# Minibinder mutations against a Bacillus CapD-like protein

The target is a polysaccharide biosynthesis protein CapD-like domain-containing protein from Bacillus.

Target sequence: MLQLFMNQIKKKEIKITDKRMTRFFLTRENAIKLLIKAATIGKGGEIFVMKSSAWRILDLAEVLIEESGERDVKVVEFGARPGERFHEVLISEHESQNTVVYDEDFLIVLPTINIPGLKQFYADCLPVKGNYSSKEFLMTKEEIKQMLVEGGFLK

Starting binder: QFFFFPLRITSIPSSGTLEERLEFAMEQFREEVEENPDSPSDGGIDPEDFEEIIEELREYLKEAEKQ

Backbone model:
Amino acid sequence: MLQLFMNQIKKKEIKITDKRMTRFFLTRENAIKLLIKAATIGKGGEIFVMKSSAWRILDLAEVLIEESGERDVKVVEFGARPGERFHEVLISEHESQNTVVYDEDFLIVLPTINIPGLKQFYADCLPVKGNYSSKEFLMTKEEIKQMLVEGGFLK
Amino acid sequence: QFFFFPLRITSIPSSGTLEERLEFAMEQFREEVEENPDSPSDGGIDPEDFEEIIEELREYLKEAEKQ
Repeated sequence: MLQLFMNQIKKKEIKITDKRMTRFFLTRENAIKLLIKAATIGKGGEIFVMKSSAWRILDLAEVLIEESGERDVKVVEFGARPGERFHEVLISEHESQNTVVYDEDFLIVLPTINIPGLKQFYADCLPVKGNYSSKEFLMTKEEIKQMLVEGGFLK
Repeated sequence: QFFFFPLRITSIPSSGTLEERLEFAMEQFREEVEENPDSPSDGGIDPEDFEEIIEELREYLKEAEKQ
């Protein structure tokens, strides 16, 4: 996505789906961390979810335009595809009833069926409160800029 | 290096070596990437970024084997 937006900036037109759209993102480092954690501690039957930050796609586009130095770049909304969501839900309200906080990085969704020993393994973990939606965990534009600079995507 | 889909890892085998379990997780990741080709505006994971993740995980396994 970043390279696509950078190419569109050079052409003076960034295309986004809708100004309200938010998305979770996953860094390479966090993907690796998630896969390793699941493989090392997983007991079977649970779902591993990394606590993720989100951004408004419009905010990301604006940060990229502002930091590019390009002038007169237009943001164009082309509309959501059929069935495309404005916000992502990482943990639904229903799932949250069986979700616990493992640590500062991870949430665990437990199955509704009884798997021997599984709940006992996570017995000391605190329950979550409510769903985990991309509209609720938004980074600010300044936070997005700082992250992109630290990641080497911006100068 | 940024991926726009919610990754959740399920169905880890209840037993097996670290290598076997991590290979299972990597295959699930591959399946999630293949099932979520997105529009240009949403992005997905490009093949090079995916392969870099897999390579780093395999280096992690090599290091763990020395133990």

All structures and outcomes here are computed predictions, and none has been tested experimentally.

## L7I

L7I alters a binder loop leucine that rests against the target's Leu26 and Leu34. Predicted binding is weaker, so the starting design remains the running best. Ile7 keeps both partners, but binder Phe3 loses target Arg28. Branching nearer the backbone may suit this loop less well.

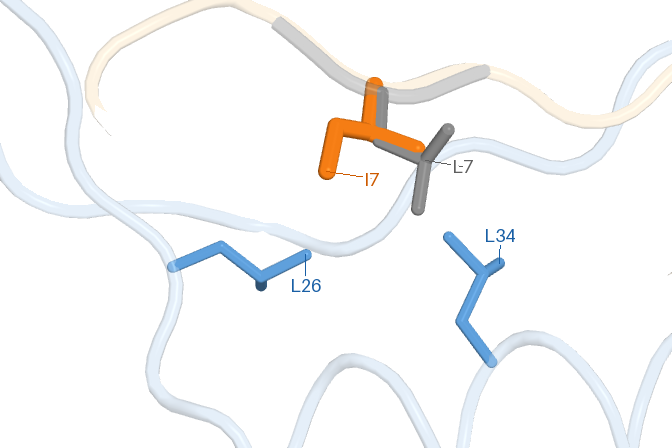
L7I beside target Leu26 and Leu34, with the old side chain gray, the new one orange and target residues blue. Here and below, any dashes link polar atoms that lie close in one sampled model; the text counts only contacts that most of the models share.

## F4W and R8W

These mutations replace binder Phe4, which contacts target Met1, Phe25 and Trp55, and binder Arg8, which touches target Ile47, Val49 and Leu90 and forms a salt bridge with Glu95. The mutant has weaker predicted binding and is dropped. Trp4 only grazes the target, while Trp8 keeps just Ile47. Poor fit or the lost charge pair could be responsible.

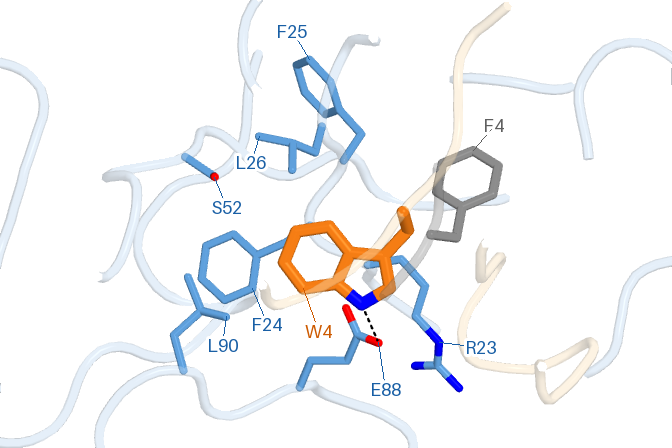
F4W with target Phe24, Phe25, Leu26 and Glu88.

## Q1G and S41N

Binder Gln1 makes a backbone hydrogen bond with target Arg28, and Ser41, in a binder loop, only brushes target Leu4. With Q1G and S41N, predicted binding is stronger, and both enter the running best. Gly1 keeps the backbone bond, which needs no side chain, and Asn41 hydrogen-bonds to target Thr17. That new bond may help, though neither mutation is tested alone.

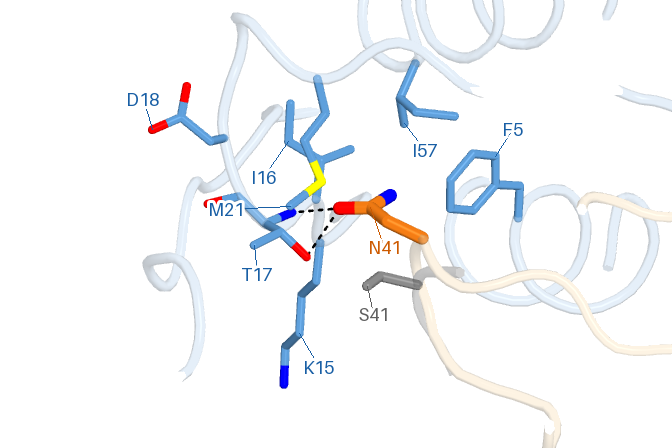
S41N near target Ile16, Thr17 and Met21.

## F4Y and F29W

This mutant enlarges two binder rings: Phe4, against target Met1, Phe25 and Trp55, and first-helix Phe29, against target Leu35. Predicted binding is much weaker, and neither is kept. Tyr4 moves to target Arg23 and Glu88, while Trp29 adds target Leu26 and Ala31. Leaving the hydrophobic patch or crowding the helix could explain the loss.

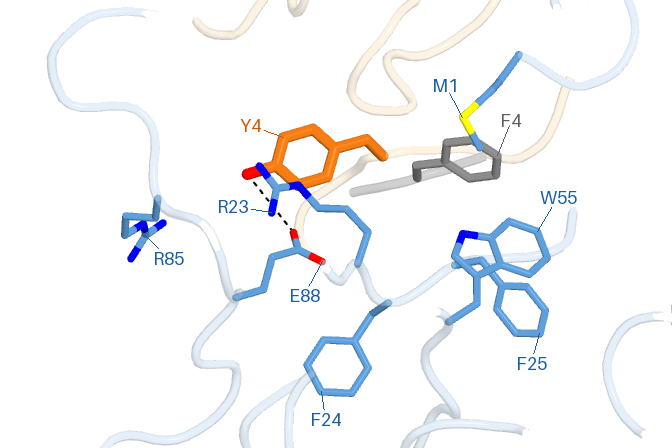
F4Y among target Arg23, Phe25, Trp55 and Glu88.

## L22A and G44A

L22A shortens a first-helix binder residue lying on target Leu35 and Ala39, and G44A alters a loop glycine with no steady partner. The pair is rejected, with far weaker predicted binding. Ala22 scarcely reaches Ala39, Ala44 gains nothing, and binder Ile53 and Leu57 lose target Ile32. Lost hydrophobic packing is a likely cause.

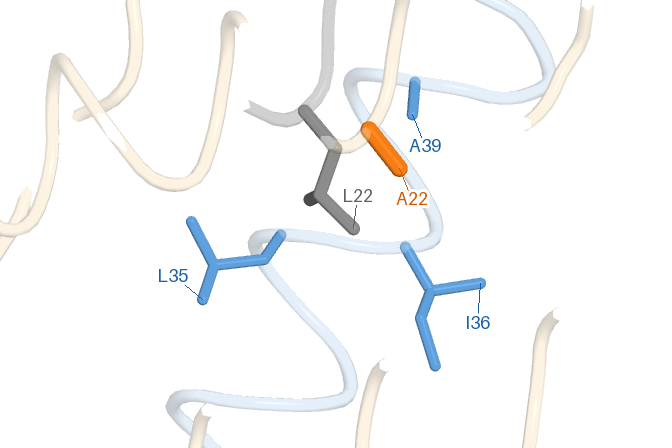
L22A facing target Leu35, Ile36 and Ala39.

## N41S and L57I

N41S removes the binder asparagine bonded to target Thr17, while L57I reshapes a second-helix leucine touching target Ile32, Leu35 and Ile36. Predicted binding weakens, and the running best stands. Ser41 has no lasting contact and Ile57 misses Ile36, so either loss may matter.

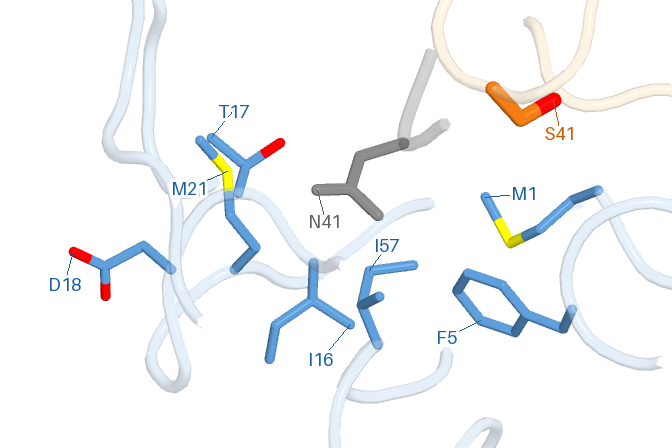
N41S near target Ile16, Thr17 and Met21.

## S14T and G44A

In the binder's loops, Ser14 skims target Lys43 and Gly44, and the binder's own Gly44 has no regular contact. S14T with G44A leaves predicted binding about the same and is not adopted. Thr14 settles against Lys43, but nearby contacts are lost. G44A seems tolerated here, which points toward L22A as the earlier problem without proving it.

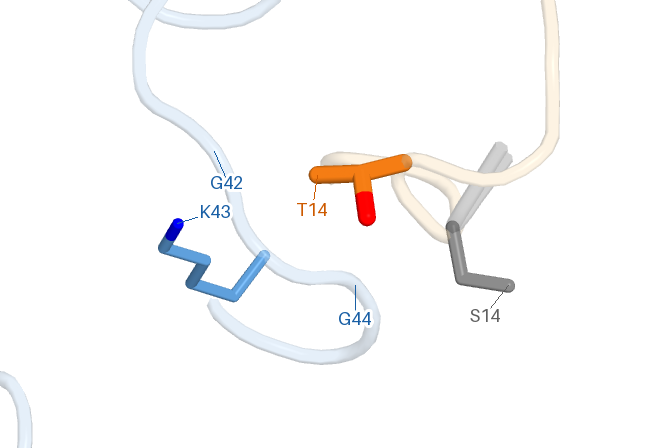
S14T beside target Gly42, Lys43 and Gly44.

## S39I

S39I replaces a binder loop serine at the edge of target Met1. Predicted binding hardly changes, and serine stays. Ile39 finds no consistent partner, so its added hydrophobic surface probably goes unused.

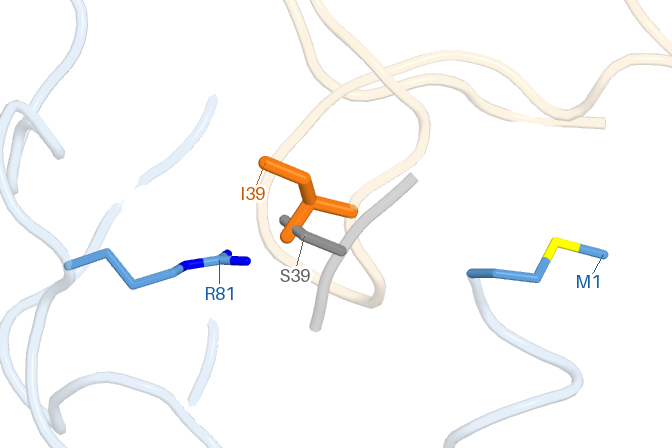
S39I with target Met1 and Arg81.

## T10I and P13I

T10I changes a binder strand residue touching target Ile47, and P13I a loop proline just reaching target Gly42. Predicted binding is similar, so neither carries forward. Ile10 retains Ile47 and Ile13 has no stable contact. Binder Ser11 gains hydrogen bonds to the target backbone while binder Arg8 loses one, possibly offsetting the gain.

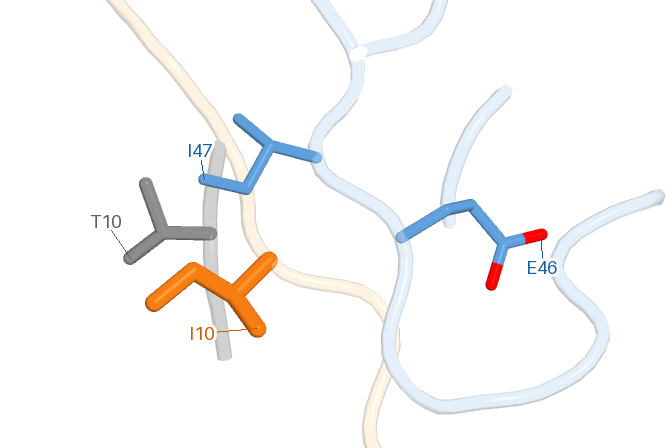
T10I beside target Glu46 and Ile47.

## S11A and N41D

Ser11, in the binder's second strand, lacks a steady partner, while binder Asn41 bonds to target Thr17. S11A with N41D strengthens predicted binding and becomes the running best. Ala11 nestles against target Gly42, Glu46 and Phe48 and makes backbone hydrogen bonds with Gly45 and Glu46. Asp41 bonds to both the side chain and backbone of Thr17. Closer strand pairing and a better anchored loop may both contribute.

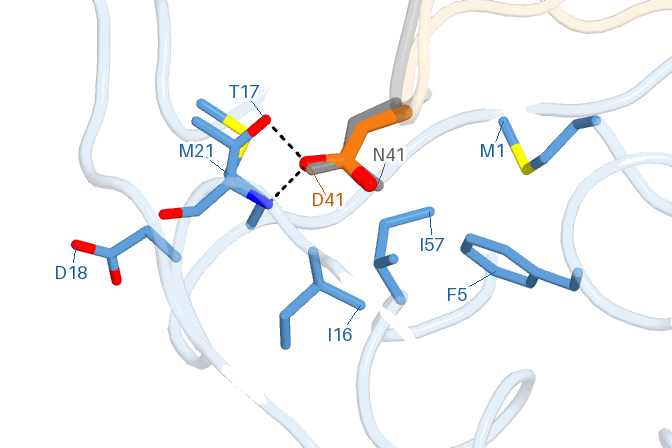
N41D near target Ile16, Thr17 and Met21.

## R21Y and D42N

R21Y replaces a first-helix binder arginine that hydrogen-bonds to target Ala39's backbone. D42N neutralizes a loop aspartate paired with target Arg23 and close to Glu84. Predicted binding is far weaker, and both are discarded. The binder can no longer be placed reliably, so its new contacts cannot explain the result.

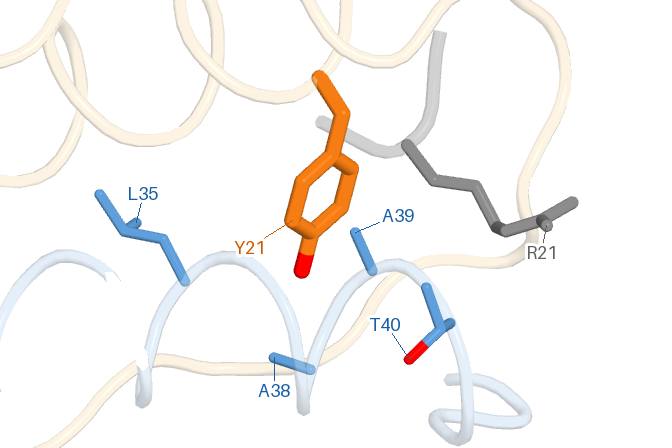
R21Y with target Leu35, Ala38, Ala39 and Thr40.

## L61A

L61A trims a second-helix binder leucine that has no persistent target contact. The result is weaker predicted binding, and leucine is retained. Ala61 also lacks a partner, but contacts shift elsewhere, with binder Leu22 moving from target Leu35 to Ile36. Leu61 may support the binder's own fold.

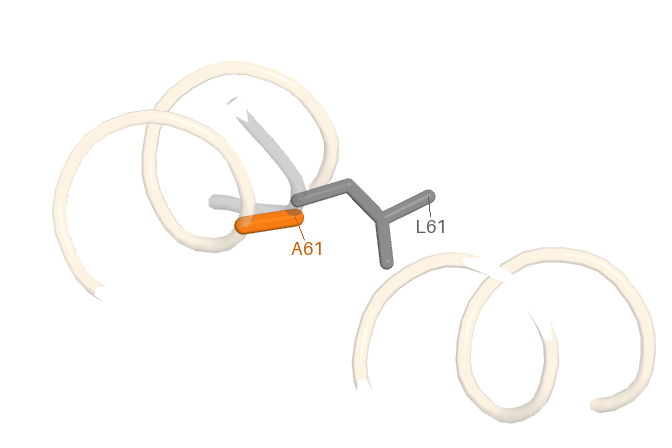
L61A, with no target residue near enough to draw.

## Y60I

Y60I replaces the binder's second-helix tyrosine, which leans on target Ile36. Predicted binding is weaker than for the running best, which stays. Ile60 still touches Ile36, though binder Ala25 loses target Leu35. The broad ring may hold the helices in place better.

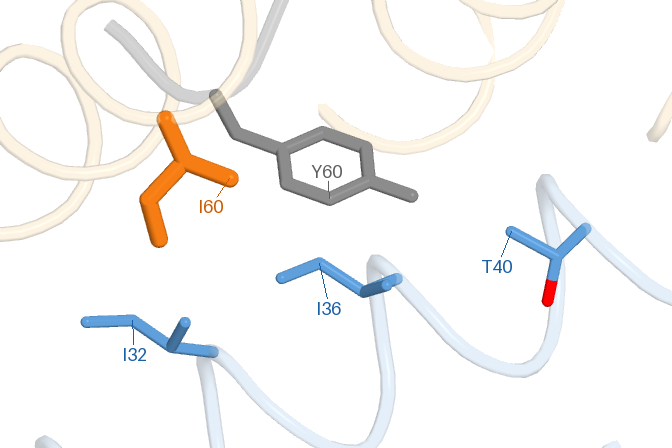
Y60I facing target Ile32, Ile36 and Thr40.

## F4M

F4M exchanges the binder ring contacting target Met1, Phe25 and Trp55 for a flexible chain. Predicted binding holds about level, and Phe4 remains. Met4 preserves those partners and adds target Arg23 and Ile57, suggesting that this patch needs a hydrophobic fit more than a ring.

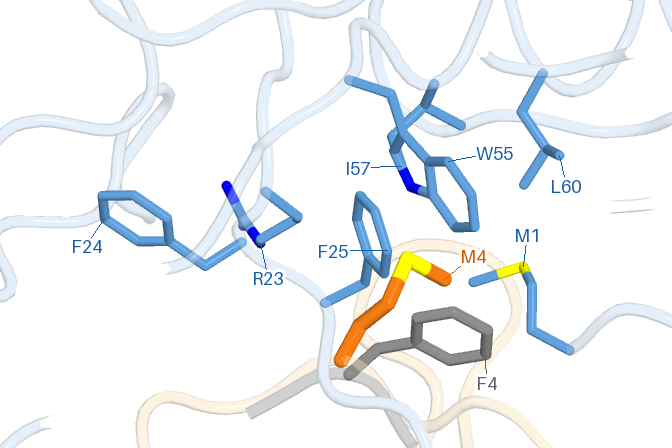
F4M among target Met1, Arg23, Phe25, Trp55 and Ile57.

## F2I and Y60I

Phe2, in the binder's first strand, meets target Leu2, Thr27 and Phe153, and binder Tyr60 meets target Ile36. Changing both to isoleucine makes predicted binding much weaker, and the mutant is set aside. Ile60 keeps Ile36 and Ile2 finds hydrophobic partners, including target Phe25 and Trp55, but binder Ala11 loses some strand pairing. The drop exceeds that of Y60I alone, so F2I seems to add a cost in this combination.

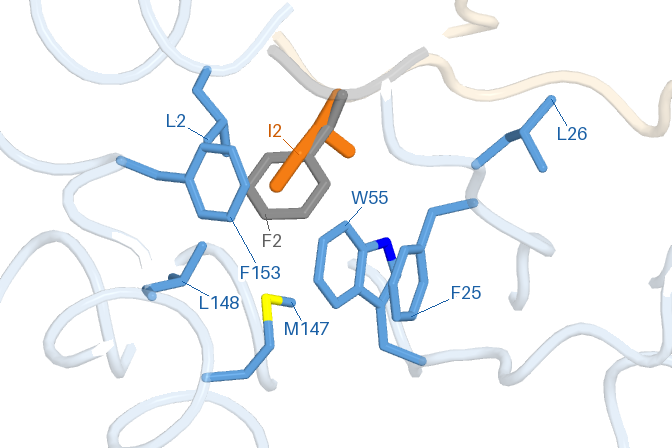
F2I among target Leu2, Phe25, Trp55 and Phe153.

## F2A

F2A removes the same binder ring from target Leu2, Thr27 and Phe153. There is little change in predicted binding, and the running best is kept. Ala2 touches target Phe25 and Phe153. The ring appears dispensable, so isoleucine's trouble may have been its branched shape.

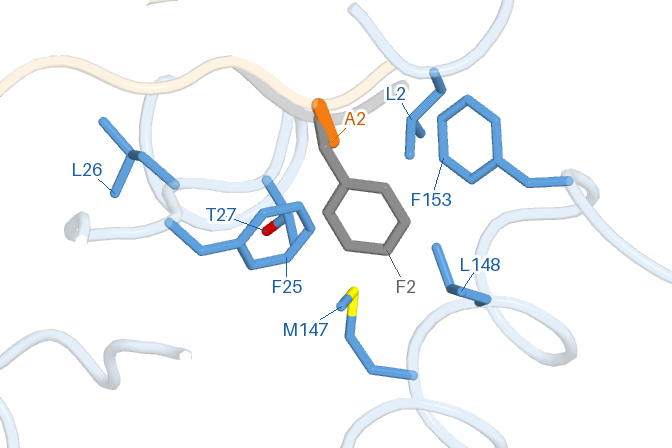
F2A with target Leu2, Phe25, Thr27 and Phe153.

## E56Y

E56Y replaces a second-helix binder glutamate that pairs with target Arg28 and touches Ile32. Predicted binding is essentially unchanged, and glutamate stays. Tyr56 keeps Ile32 without the salt bridge, which may be expendable because binder Glu52 also pairs with Arg28.

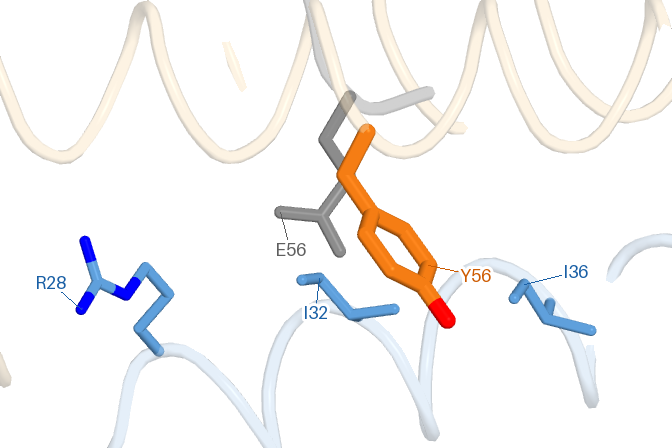
E56Y beside target Arg28, Ile32 and Ile36.

## D42R

D42R reverses the charge of a binder loop residue that forms a salt bridge with target Arg23 and lies near the like-charged Glu84. Stronger predicted binding makes this mutant the running best. Arg42 forms a salt bridge with target Glu88, and binder Asp38 gains a hydrogen bond to target Met1's backbone. Matching the target's glutamates apparently outweighs sitting near the positive Arg23.

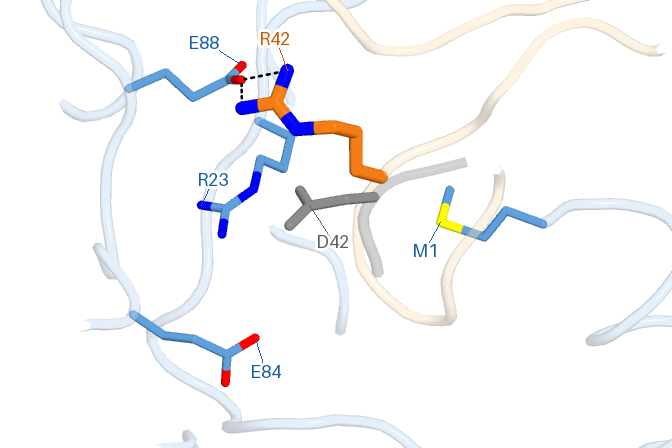
D42R among target Met1, Arg23, Glu84 and Glu88.

## Q1G, S11A, S41D and D42R together

The overall best design carries these mutations, and its predicted binding is far stronger than the starting binder's.

Final binder: GFFFFPLRITAIPSSGTLEERLEFAMEQFREEVEENPDSPDRGGIDPEDFEEIIEELREYLKEAEKQ

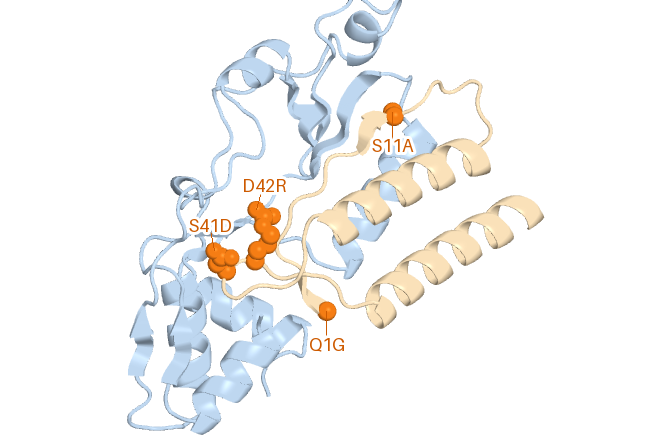
The final complex, with the target pale blue, the binder pale orange and side chains that differ from the start as orange spheres.

The predictions favor hydrophobic cover for the target helix running through Ile32, Leu35, Ile36 and Ala39, supplied by binder Ile9, Leu22, Phe29, Ile53, Leu57 and Tyr60. They also favor leucine at binder positions 7 and 61, and phenylalanine or methionine at 4.

Around this core, the preferred binder has a small alanine at 11, where the backbones pair, and aspartate at 41. These two arrived together, and Asp41 ends up against target Met21 rather than Thr17. Binder arginines at 8, 21 and 42 reach target Glu95, the Ala39 backbone and Glu88, respectively.

The predictions discourage trimming the binder's helical leucines at 22 and 61, placing isoleucine at 2, 7, 57 or 60, and introducing bulkier rings at 4, 8, 21 or 29. Of these warnings, only L7I, Y60I and L61A rest on mutations tested alone.